Engineer: The target is a GFA family protein from Litoreibacter, possibly a single domain of it: MSGSGAGTRQTASCHCGAVEITFTMKDDWSDARRCDCSLCRRVKPAALSSDVDALEVIRGQDTLKLYQFGTKTARHYFCGICGTHTHHQRRSNPSEMGVNVGCIVGADPRSAGDALWVDGVRHPNDPK

The starting design is an antibody Fv: VH: EVQLVESGGGLVQPGGSLRLSCAASGFTVINKYIHWVRQAPGKGLEWVAAIYASSGKTYYADSVKGRFTISADTSKNTAYLQMNSLRAEDTAVYYCSREEHLIGFPVWGQGTLVTVSS VL: DIQMTQSPSSLSASVGDRVTITCRASQDIYNDLAWYQQKPGKAPKLLIYSASILKSGVPSRFSGSRSGTDFTLTISSLQPEDFATYYCQQSLSLPLTFGQGTKVEIK

Backbone model:
């Protein structure tokens, strides 16, 4: 992988290329995480963290679609053309974004197979 | 350094026209929303228009629809607000601002004053 | 259009006071609210976005909160540089709309 560890600048894109973002890794690659909340259970992206103000949409901001549920604290963004989940604002820490590892240029998504699962099931936003 | 510089304001009679410029540096305008926001003397802030240059999408407040046209010239890295059929109530300082995803408007220009008066 | 009703329109306060400014949205805007500070002759300065997140470099005496469609900006201990006009702004939908402003003046 090009670049490792916190502070490294990365580029991520959706499958069709219409959406492109850059971000600064807050943590190392080994800190990629999955959430088991009702949405993440279905889309299941391992994600790396960035601060909200360290993430920039460099292409396709008008193509992004927002999805929210429950208290609408978390913000989930998808490409409106190909449906790829690219990034989300974390409900556990709204000053952080999670970036889908599978969207990161040069990343091997298989390396996220050991990613830590964080407990999203007991969150008050989840359906019962 | 990200900067926006407005120009083109001045004194104009009712019914007249002006074109405002918003010159950008430190980033390219093509893939950012650029907005115009105005503030009448002693009054609050009012959103006017927005453009996303790569798609050509434009948006206008109802108070200016049909009279104002927002545009961008990506080769000059500049957005424009063409204001036609100006009225006294269009008198304001006009700011341009760059929208940042999730954050809103952390970057504003200095503003340019438009006075519409007989 | 989403109306933002800001109160009070002005207030007088002393250095060290706790100051509270409120903003009510005419419909649910979730957390899509920002707070700006503006000093005379200057452009607005972003303080808080997403209702409660401080912009980098903004002092921690500023805080934002939400209860339904009611939003609050709090300055926990007013400083001399905080005398300014404050605006809320909804960012959910176009047209973007601002509260009418709250002028914070020295008592």
């Amino acid at each position: 992988m090009s670049g490792s560890g916190a502070g490294t600048r990365q580029t991520a894109s959706c499958h069709c290329g219409a959406v492109e973002i850059t971000f600064t890794m807050k943590d190392d690659w080994s800190d990629a995480r999955r959430c088991d909340c009702s949405l993440c259970r279905r889309v299941k992206p391992a994600a790396l963290s960035s601060d909200v103000d360290a993430l920039e949409v460099i292409r396709g901001q008008d193509t992004l679609k927002l999805y929210q549920f429950g208290t609408k604290t978390a913000r989930h963004y998808f490409c409106g053309i190909c449906g790829t989940h690219t990034h989300h604002q974390r409900r556990s820490n709204p000053s952080e974004m999670g970036v889908n590892v599978g969207c990161i240029v040069g990343a091997d998504p298989r390396s996220a197979g050991d990613a830590l699962w964080v407990d999203g099931v007991r969150h008050p936003n989840d359906p019962k | 350094e990200v900067q926006l510089v407005e120009s083109g304001g001045g004194l104009v009679q009712p019914g007249g026209s002006l074109r405002l410029s918003c010159a950008a540096s430190g980033f390219t305008v093509i893939n950012k929303y650029i907005h115009w926001v105005r503030q009448a003397p002693g009054k609050g802030l009012e959103w006017v228009a927005a453009i996303y240059a790569s798609s050509g999408k434009t948006y206008y407040a109802d108070s200016v629809k049909g009279r104002f046209t927002i545009s961008a010239d990506t080769s000059k890295n500049t957005a424009y607000l063409q204001m036609n059929s100006l009225r006294a109530e269009d008198t304001a300082v006009y700011y341009c601002s760059r929208e940042e995803h999730l954050i809103g408007f952390p970057v504003w220009g200095q503003g340019t004053l438009v006075t519409v008066s007989s | 259009d989403i109306q933002m009703t800001q109160s009070p329109s002005s207030l007088s306060a002393s250095v060290g006071d706790r100051v509270t400014i409120t903003c009510r949205a005419s419909q649910d805007i979730y957390n899509d609210l920002a707070w700006y500070q503006q000093k005379p002759g200057k452009a607005p300065k972003l303080l808080i976005y997403s209702a409660s997140i401080l912009k980098s470099g903004v002092p921690s005496r500023f805080s934002g909160s939400r209860s339904g469609t009611d939003f609050t900006l709090t300055i926990s201990s007013l400083q001399p540089e905080d005398f300014a006009t404050y605006y809320c702004q909804q960012s959910l939908s176009l047209p973007l709309t601002f509260g009418q402003g709250t002028k914070v003046e020295i008592k």

Numbering runs sequentially along each chain, with HC for heavy and LC for light. How does it sit?

Analyst: HC CDR-H1 and CDR-H2 follow the target from Glu56 to Asp62, while CDR-H3 rests against its Val52, Tyr77 and Met97. The LC reaches the target's Lys72, Arg75, Pro94 and Ser95. All structures and outcomes here are computed, and none is confirmed by experiment. Each step is compared with the parent, the best design so far.

Engineer: Take HC His101Arg with LC Asp32Gln. The histidine packs on target Val57 and Tyr77 and hydrogen-bonds to His87; the aspartate pairs with target Arg75. Does the variant hold on as well as before?

Analyst: No, it is predicted to hold far less well, and has no reliable pose. Arginine may fit the histidine's niche poorly, and glutamine cannot form a salt bridge, but their effects can't be separated.

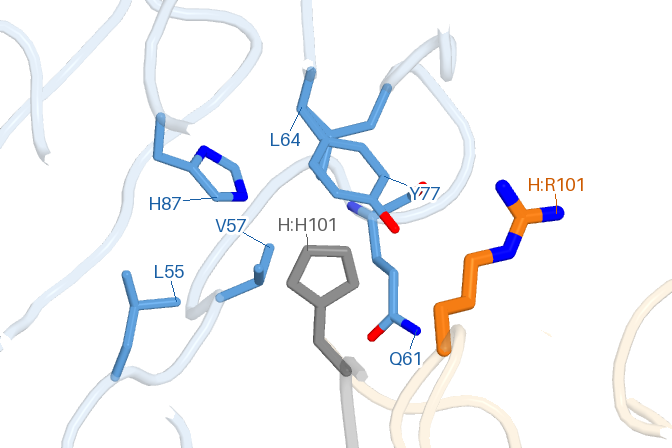
HC His101Arg overlaid on the parent's pose near target Val57, Tyr77 and His87, with the old side chain gray, the new orange and target residues blue. Only one of the repeated predictions is pictured each time, with dashes for its possible hydrogen bonds; the description keeps to bonds found in a majority of the models.

Engineer: HC Ser55 hydrogen-bonds to target Asp62. Is Ser55Asn a gain-of-affinity substitution?

Analyst: No, predicted affinity falls sharply, and the complex becomes uncertain. Asparagine can also donate hydrogen bonds, so its extra size or different geometry may be the problem.

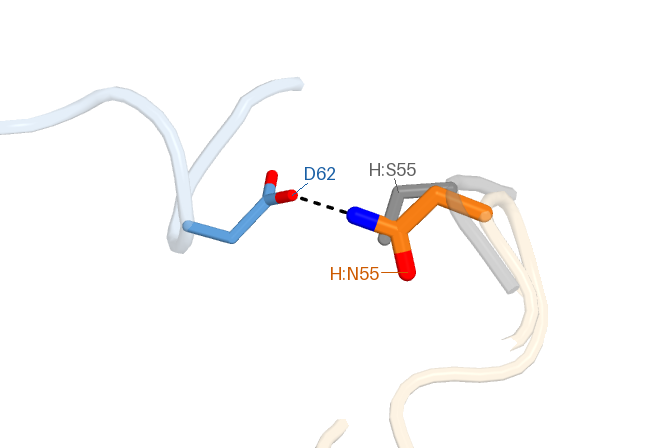
HC Ser55Asn beside target Asp62.

Engineer: HC Leu102 lies against target Val52, Tyr77 and Met97, and LC Ile53 against target Pro94 and Ser95. What do HC Leu102Ile and LC Ile53Val do to affinity?

Analyst: They raise it in the prediction, making this the parent. Both keep their contacts, and HC Ile102 adds target Gln89. LC Ser50 and Ser56 gain hydrogen bonds to target Gln89 and Asp53, respectively. Together, the reshaped side chains may let CDR-L2 settle closer.

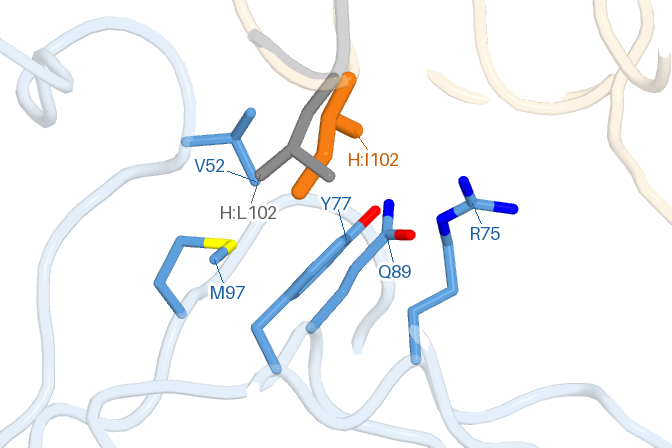
HC Leu102Ile among target Val52, Tyr77, Gln89 and Met97.

Engineer: HC Tyr52 packs on target Gln61 and Asp62 and bonds to the Gln61 backbone; LC Ser52 grazes target Pro94. Claim: HC Tyr52Asp with LC Ser52Gly makes a better binder. Agree or disagree?

Analyst: Disagree; modelled binding is worse. The glycine makes no lasting contact, the aspartate sits near target Asp62, and HC Ser55 loses its hydrogen bond there. Trading a ring for a repelling charge is the likelier cause.

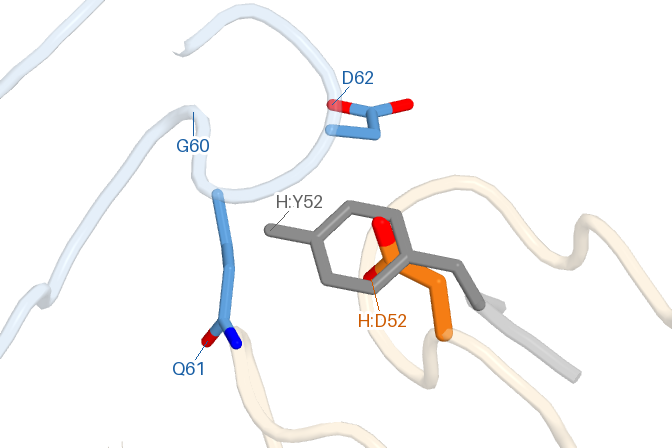
HC Tyr52Asp next to target Gly60, Gln61 and Asp62.

Engineer: HC Lys57 forms a salt bridge with target Asp62, and LC Tyr30 packs on and hydrogen-bonds to target Lys72. Is binding worse or better with HC Lys57Glu and LC Tyr30Lys?

Analyst: Far worse, as computed, with no dependable placement. Each substitution would face a target residue of like charge, so either could be responsible.

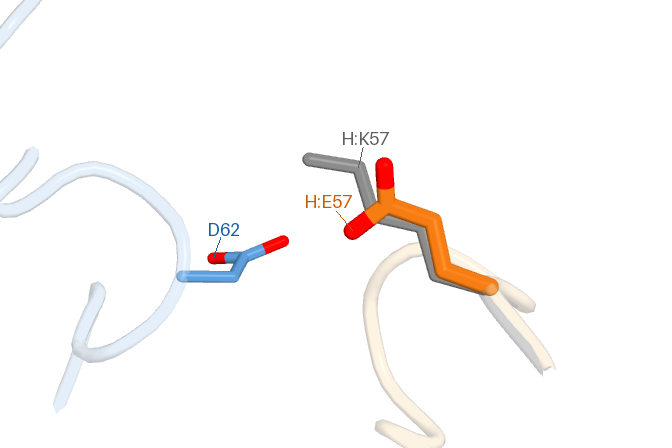
HC Lys57Glu overlaid on the parent's pose by target Asp62.

Engineer: Neither HC Ser54 nor HC Thr58 steadily touches the target. Would one anticipate weaker binding with Ser54Ala and Thr58Ile?

Analyst: No, better binding is expected, and both are carried forward. Neither new residue makes steady contact, but HC Lys57 now packs on target Asp62 and bonds to its backbone. The benefit may come indirectly, through the shape of CDR-H2.

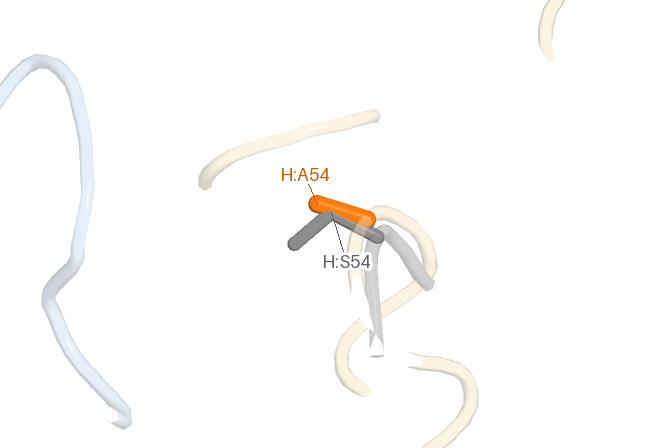
HC Ser54Ala, with no target residue near enough to draw.

Engineer: HC Asn31 bonds to the backbone of target Ile58 and packs on Ile58 and Arg59. HC His101 still meets target Val57, Tyr77 and His87. With Asn31Arg and His101Asn, is the hold as good?

Analyst: No, the predicted hold is much weaker, with no trustworthy pose. Arginine could repel target Arg59, and asparagine lacks histidine's ring. Both replacements of HC His101 fare badly, though neither comes alone.

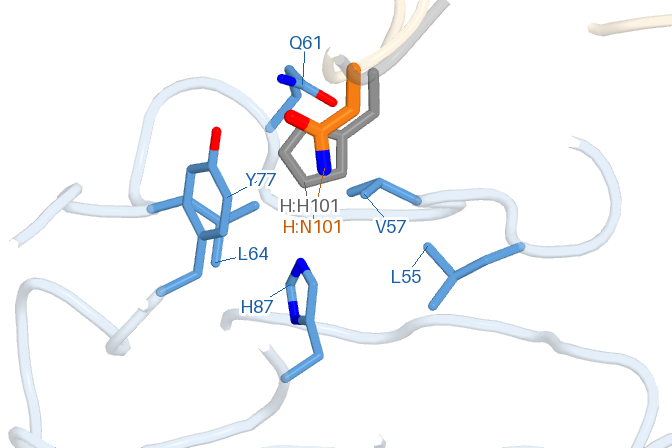
HC His101Asn overlaid on the parent's pose near target Val57, Tyr77 and His87.

Engineer: HC Tyr33 rests on target Gln61 and Asp62. Is Tyr33Leu a gain in affinity?

Analyst: No, it reduces predicted affinity. Leucine only brushes Gln61, and HC Lys57 loses its bond to the target Asp62 backbone. The ring's reach and broad face probably help seat this stretch.

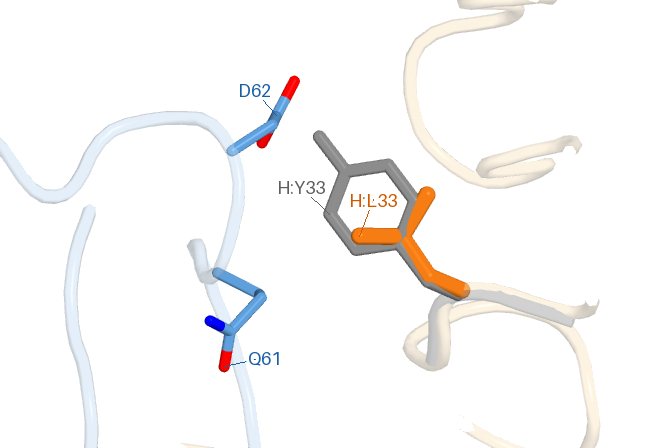
HC Tyr33Leu beside target Gln61 and Asp62.

Engineer: LC Tyr49, in the framework, packs on target Val52, and LC Val53 on target Pro94 and Ser95. What do Tyr49Leu and Val53Arg do?

Analyst: They lower computed affinity greatly and leave the pose unresolved. Lost aromatic packing could be to blame, as could a long, charged side chain in a tight spot.

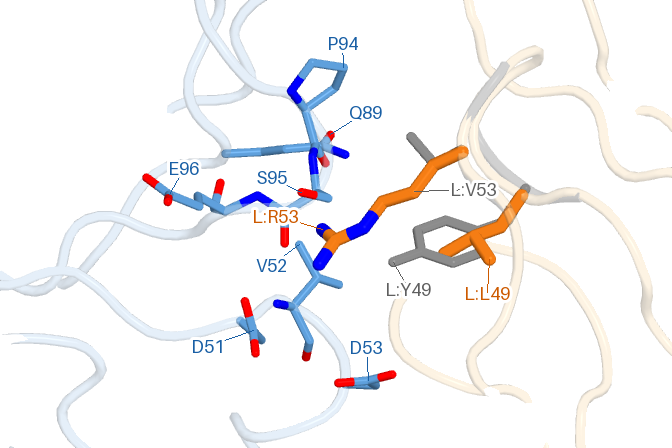
LC Tyr49Leu and Val53Arg overlaid on the parent's pose near target Val52, Pro94 and Ser95.

Engineer: HC Tyr33 covers target Gln61 and Asp62, and LC Ser56 hydrogen-bonds to target Asp53. Claim: HC Tyr33Met with LC Ser56Asn binds better. Agree?

Analyst: I disagree; it is predicted to bind worse. Methionine finds no steady contact, asparagine scarcely reaches target Asp53, and HC Lys57 again loses its backbone bond. A new salt bridge from LC Lys55 to target Asp53 apparently cannot compensate.

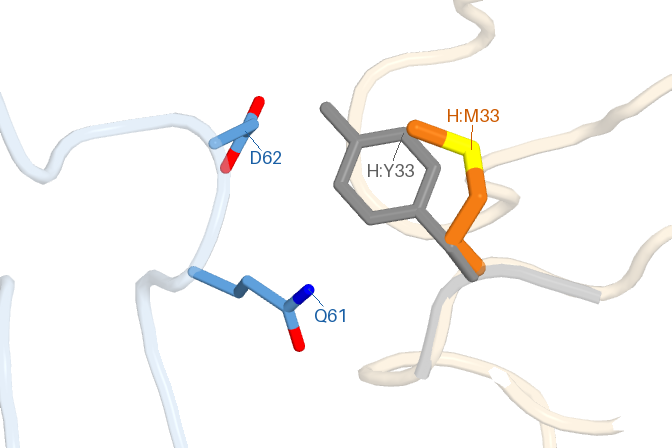
HC Tyr33Met by target Gln61 and Asp62.

Engineer: HC Glu100, in CDR-H3, has no steady target contact. Is binding worse or better with Glu100Lys?

Analyst: Better in the prediction, so this becomes the parent. The lysine forms a salt bridge with target Glu56, packs on Asp53 and bonds to the backbones of Asp53 and Leu55. LC Lys55 also pairs with target Asp53, while HC Lys32 stops packing on target Glu56. A positive charge likely suits this acidic patch better than a negative one.

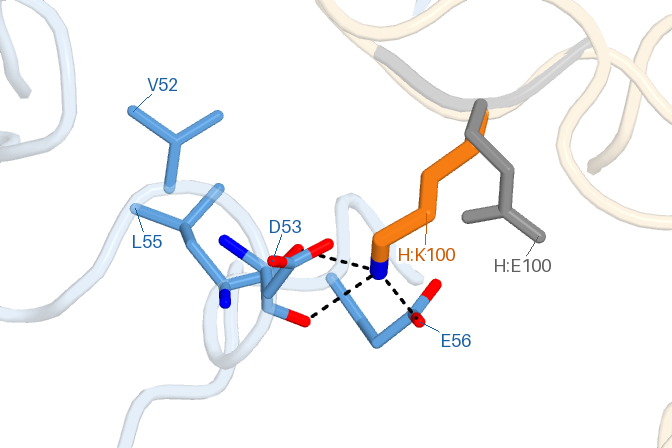
HC Glu100Lys with target Asp53, Leu55 and Glu56.

Engineer: HC Lys57 packs on and pairs with target Asp62; LC Ser50 hydrogen-bonds to target Gln89. Should we anticipate weaker binding from HC Lys57Asn with LC Ser50Asp?

Analyst: Yes, weaker binding is expected. The aspartate keeps the Gln89 bond and gains a salt bridge with target Arg75, and both the asparagine and HC Tyr33 hydrogen-bond to target Asp62. But the charge pair at Asp62 is gone, and HC Ile102 leaves target Gln89. Those losses seem to outweigh the gains.

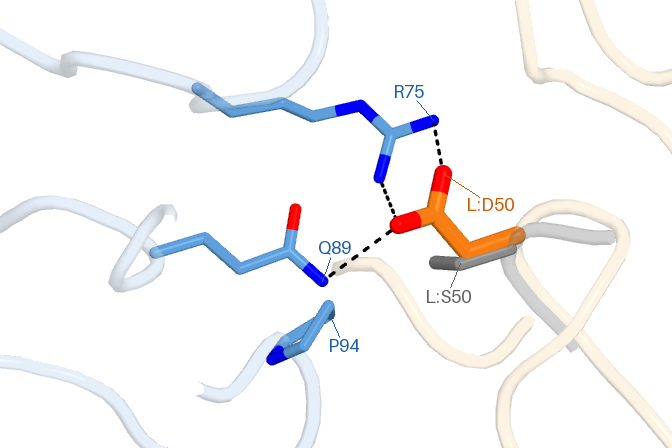
LC Ser50Asp near target Arg75, Gln89 and Pro94.

Engineer: HC Tyr33 lies on target Gln61 and Asp62, and HC Lys100 engages target Asp53, Leu55 and Glu56. Does Tyr33Ile with Lys100Arg hold on as well?

Analyst: No, the modelled hold weakens. Arginine keeps the lysine's contacts and adds packing on target Glu56, whereas isoleucine reaches only target Gln61. Given the other replacements of HC Tyr33, I suspect the missing ring.

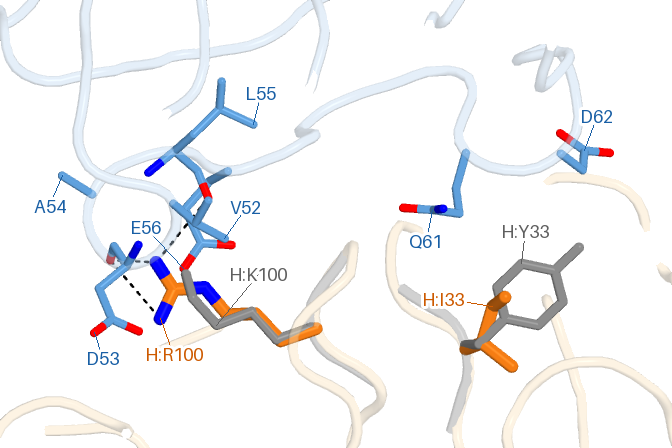
HC Tyr33Ile and Lys100Arg with target Asp53, Glu56, Gln61 and Asp62.

Engineer: LC Val53 sits against target Pro94 and Ser95. Does Val53Phe gain affinity?

Analyst: No, predicted affinity drops steeply. Phenylalanine packs on Pro94 alone, LC Tyr49 comes off target Val52, and LC Ser50 loses its bond to target Gln89. The bulky ring probably pushes CDR-L2 away.

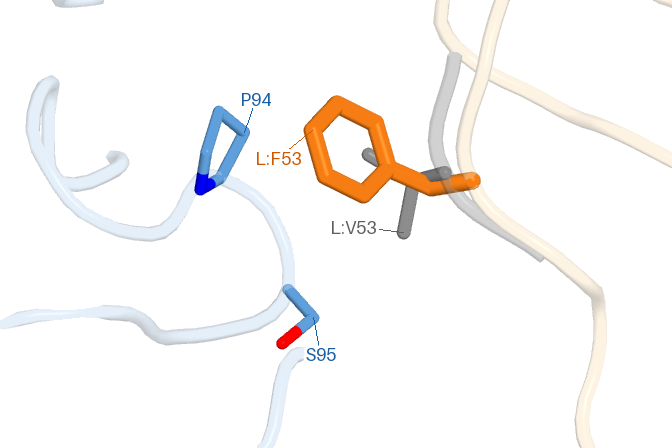
LC Val53Phe against target Pro94 and Ser95.

Engineer: LC Ser56 hydrogen-bonds to target Asp53. What does Ser56Asp do to affinity?

Analyst: Nothing meaningful; predicted affinity holds steady, and the parent stays. The hydrogen bond gives way to neighbouring negative charges, so the contacts don't explain this tolerance.

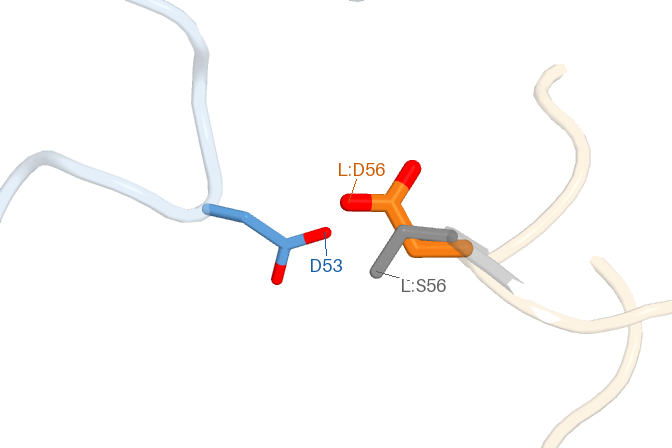
LC Ser56Asp near target Asp53.

Engineer: HC Ile102 packs on target Val52, Tyr77, Gln89 and Met97, and HC Ile103 on target Val52 and Asp53. Claim: Ile102Leu with Ile103Leu binds better. Agree or disagree?

Analyst: Disagree; computed binding is worse. Both leucines keep those contacts, HC Leu102 adds target Arg75, and HC Lys100 shifts its packing from target Asp53 to Glu56. That offers no clear cause, though isoleucine's branching near the backbone may shape the loop better.

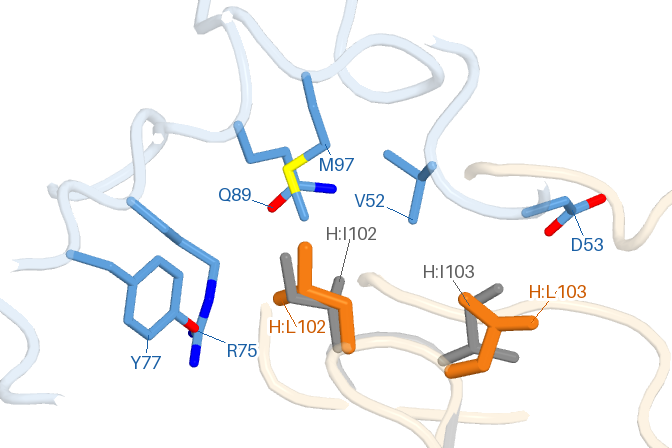
HC Ile102Leu and Ile103Leu among target Val52, Asp53, Tyr77 and Met97.

Engineer: Which design comes out best overall?

Analyst: The one carrying HC Ser54Ala, Thr58Ile, Glu100Lys and Leu102Ile, plus LC Ile53Val. It is predicted to bind far better than the start, with a confidently modelled interface.

Its sequence is: VH: EVQLVESGGGLVQPGGSLRLSCAASGFTVINKYIHWVRQAPGKGLEWVAAIYAASGKIYYADSVKGRFTISADTSKNTAYLQMNSLRAEDTAVYYCSREKHIIGFPVWGQGTLVTVSS VL: DIQMTQSPSSLSASVGDRVTITCRASQDIYNDLAWYQQKPGKAPKLLIYSASVLKSGVPSRFSGSRSGTDFTLTISSLQPEDFATYYCQQSLSLPLTFGQGTKVEIK

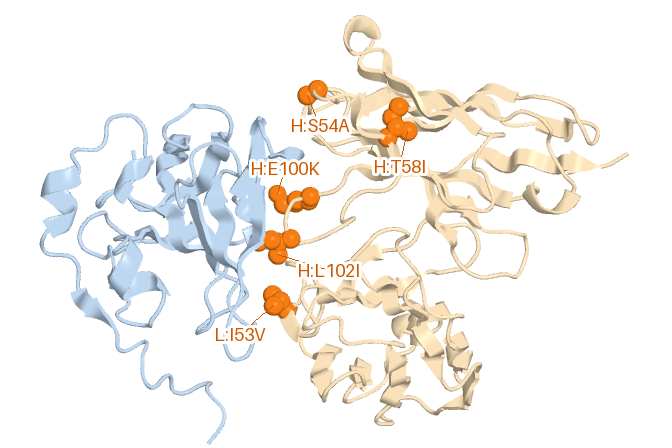
The whole final complex, with the target pale blue, the binder pale orange and side chains that differ from the start as orange spheres.

Engineer: So what does this target want from a binder?

Analyst: The predictions favor positive charge facing its acidic residues: HC Lys100 and Lys32 at Glu56, LC Lys55 at Asp53, and HC Lys57 at Asp62. Around target Gln61 and Asp62, they favor tyrosines at HC 33 and 52 and a small serine at HC 55. The patch around target Val52 and Tyr77 appears to suit HC His101, Ile102 and Ile103 with LC Tyr49, while target Pro94 suits a compact residue such as LC Val53. HC Asn31, LC Tyr30 and LC Asp32 look worth keeping, though each changes only alongside another substitution.

The things to avoid are acidic side chains facing target Asp62, aliphatic replacements for HC Tyr33, and bulk at LC 53. An added contact alone is no assurance of better predicted binding.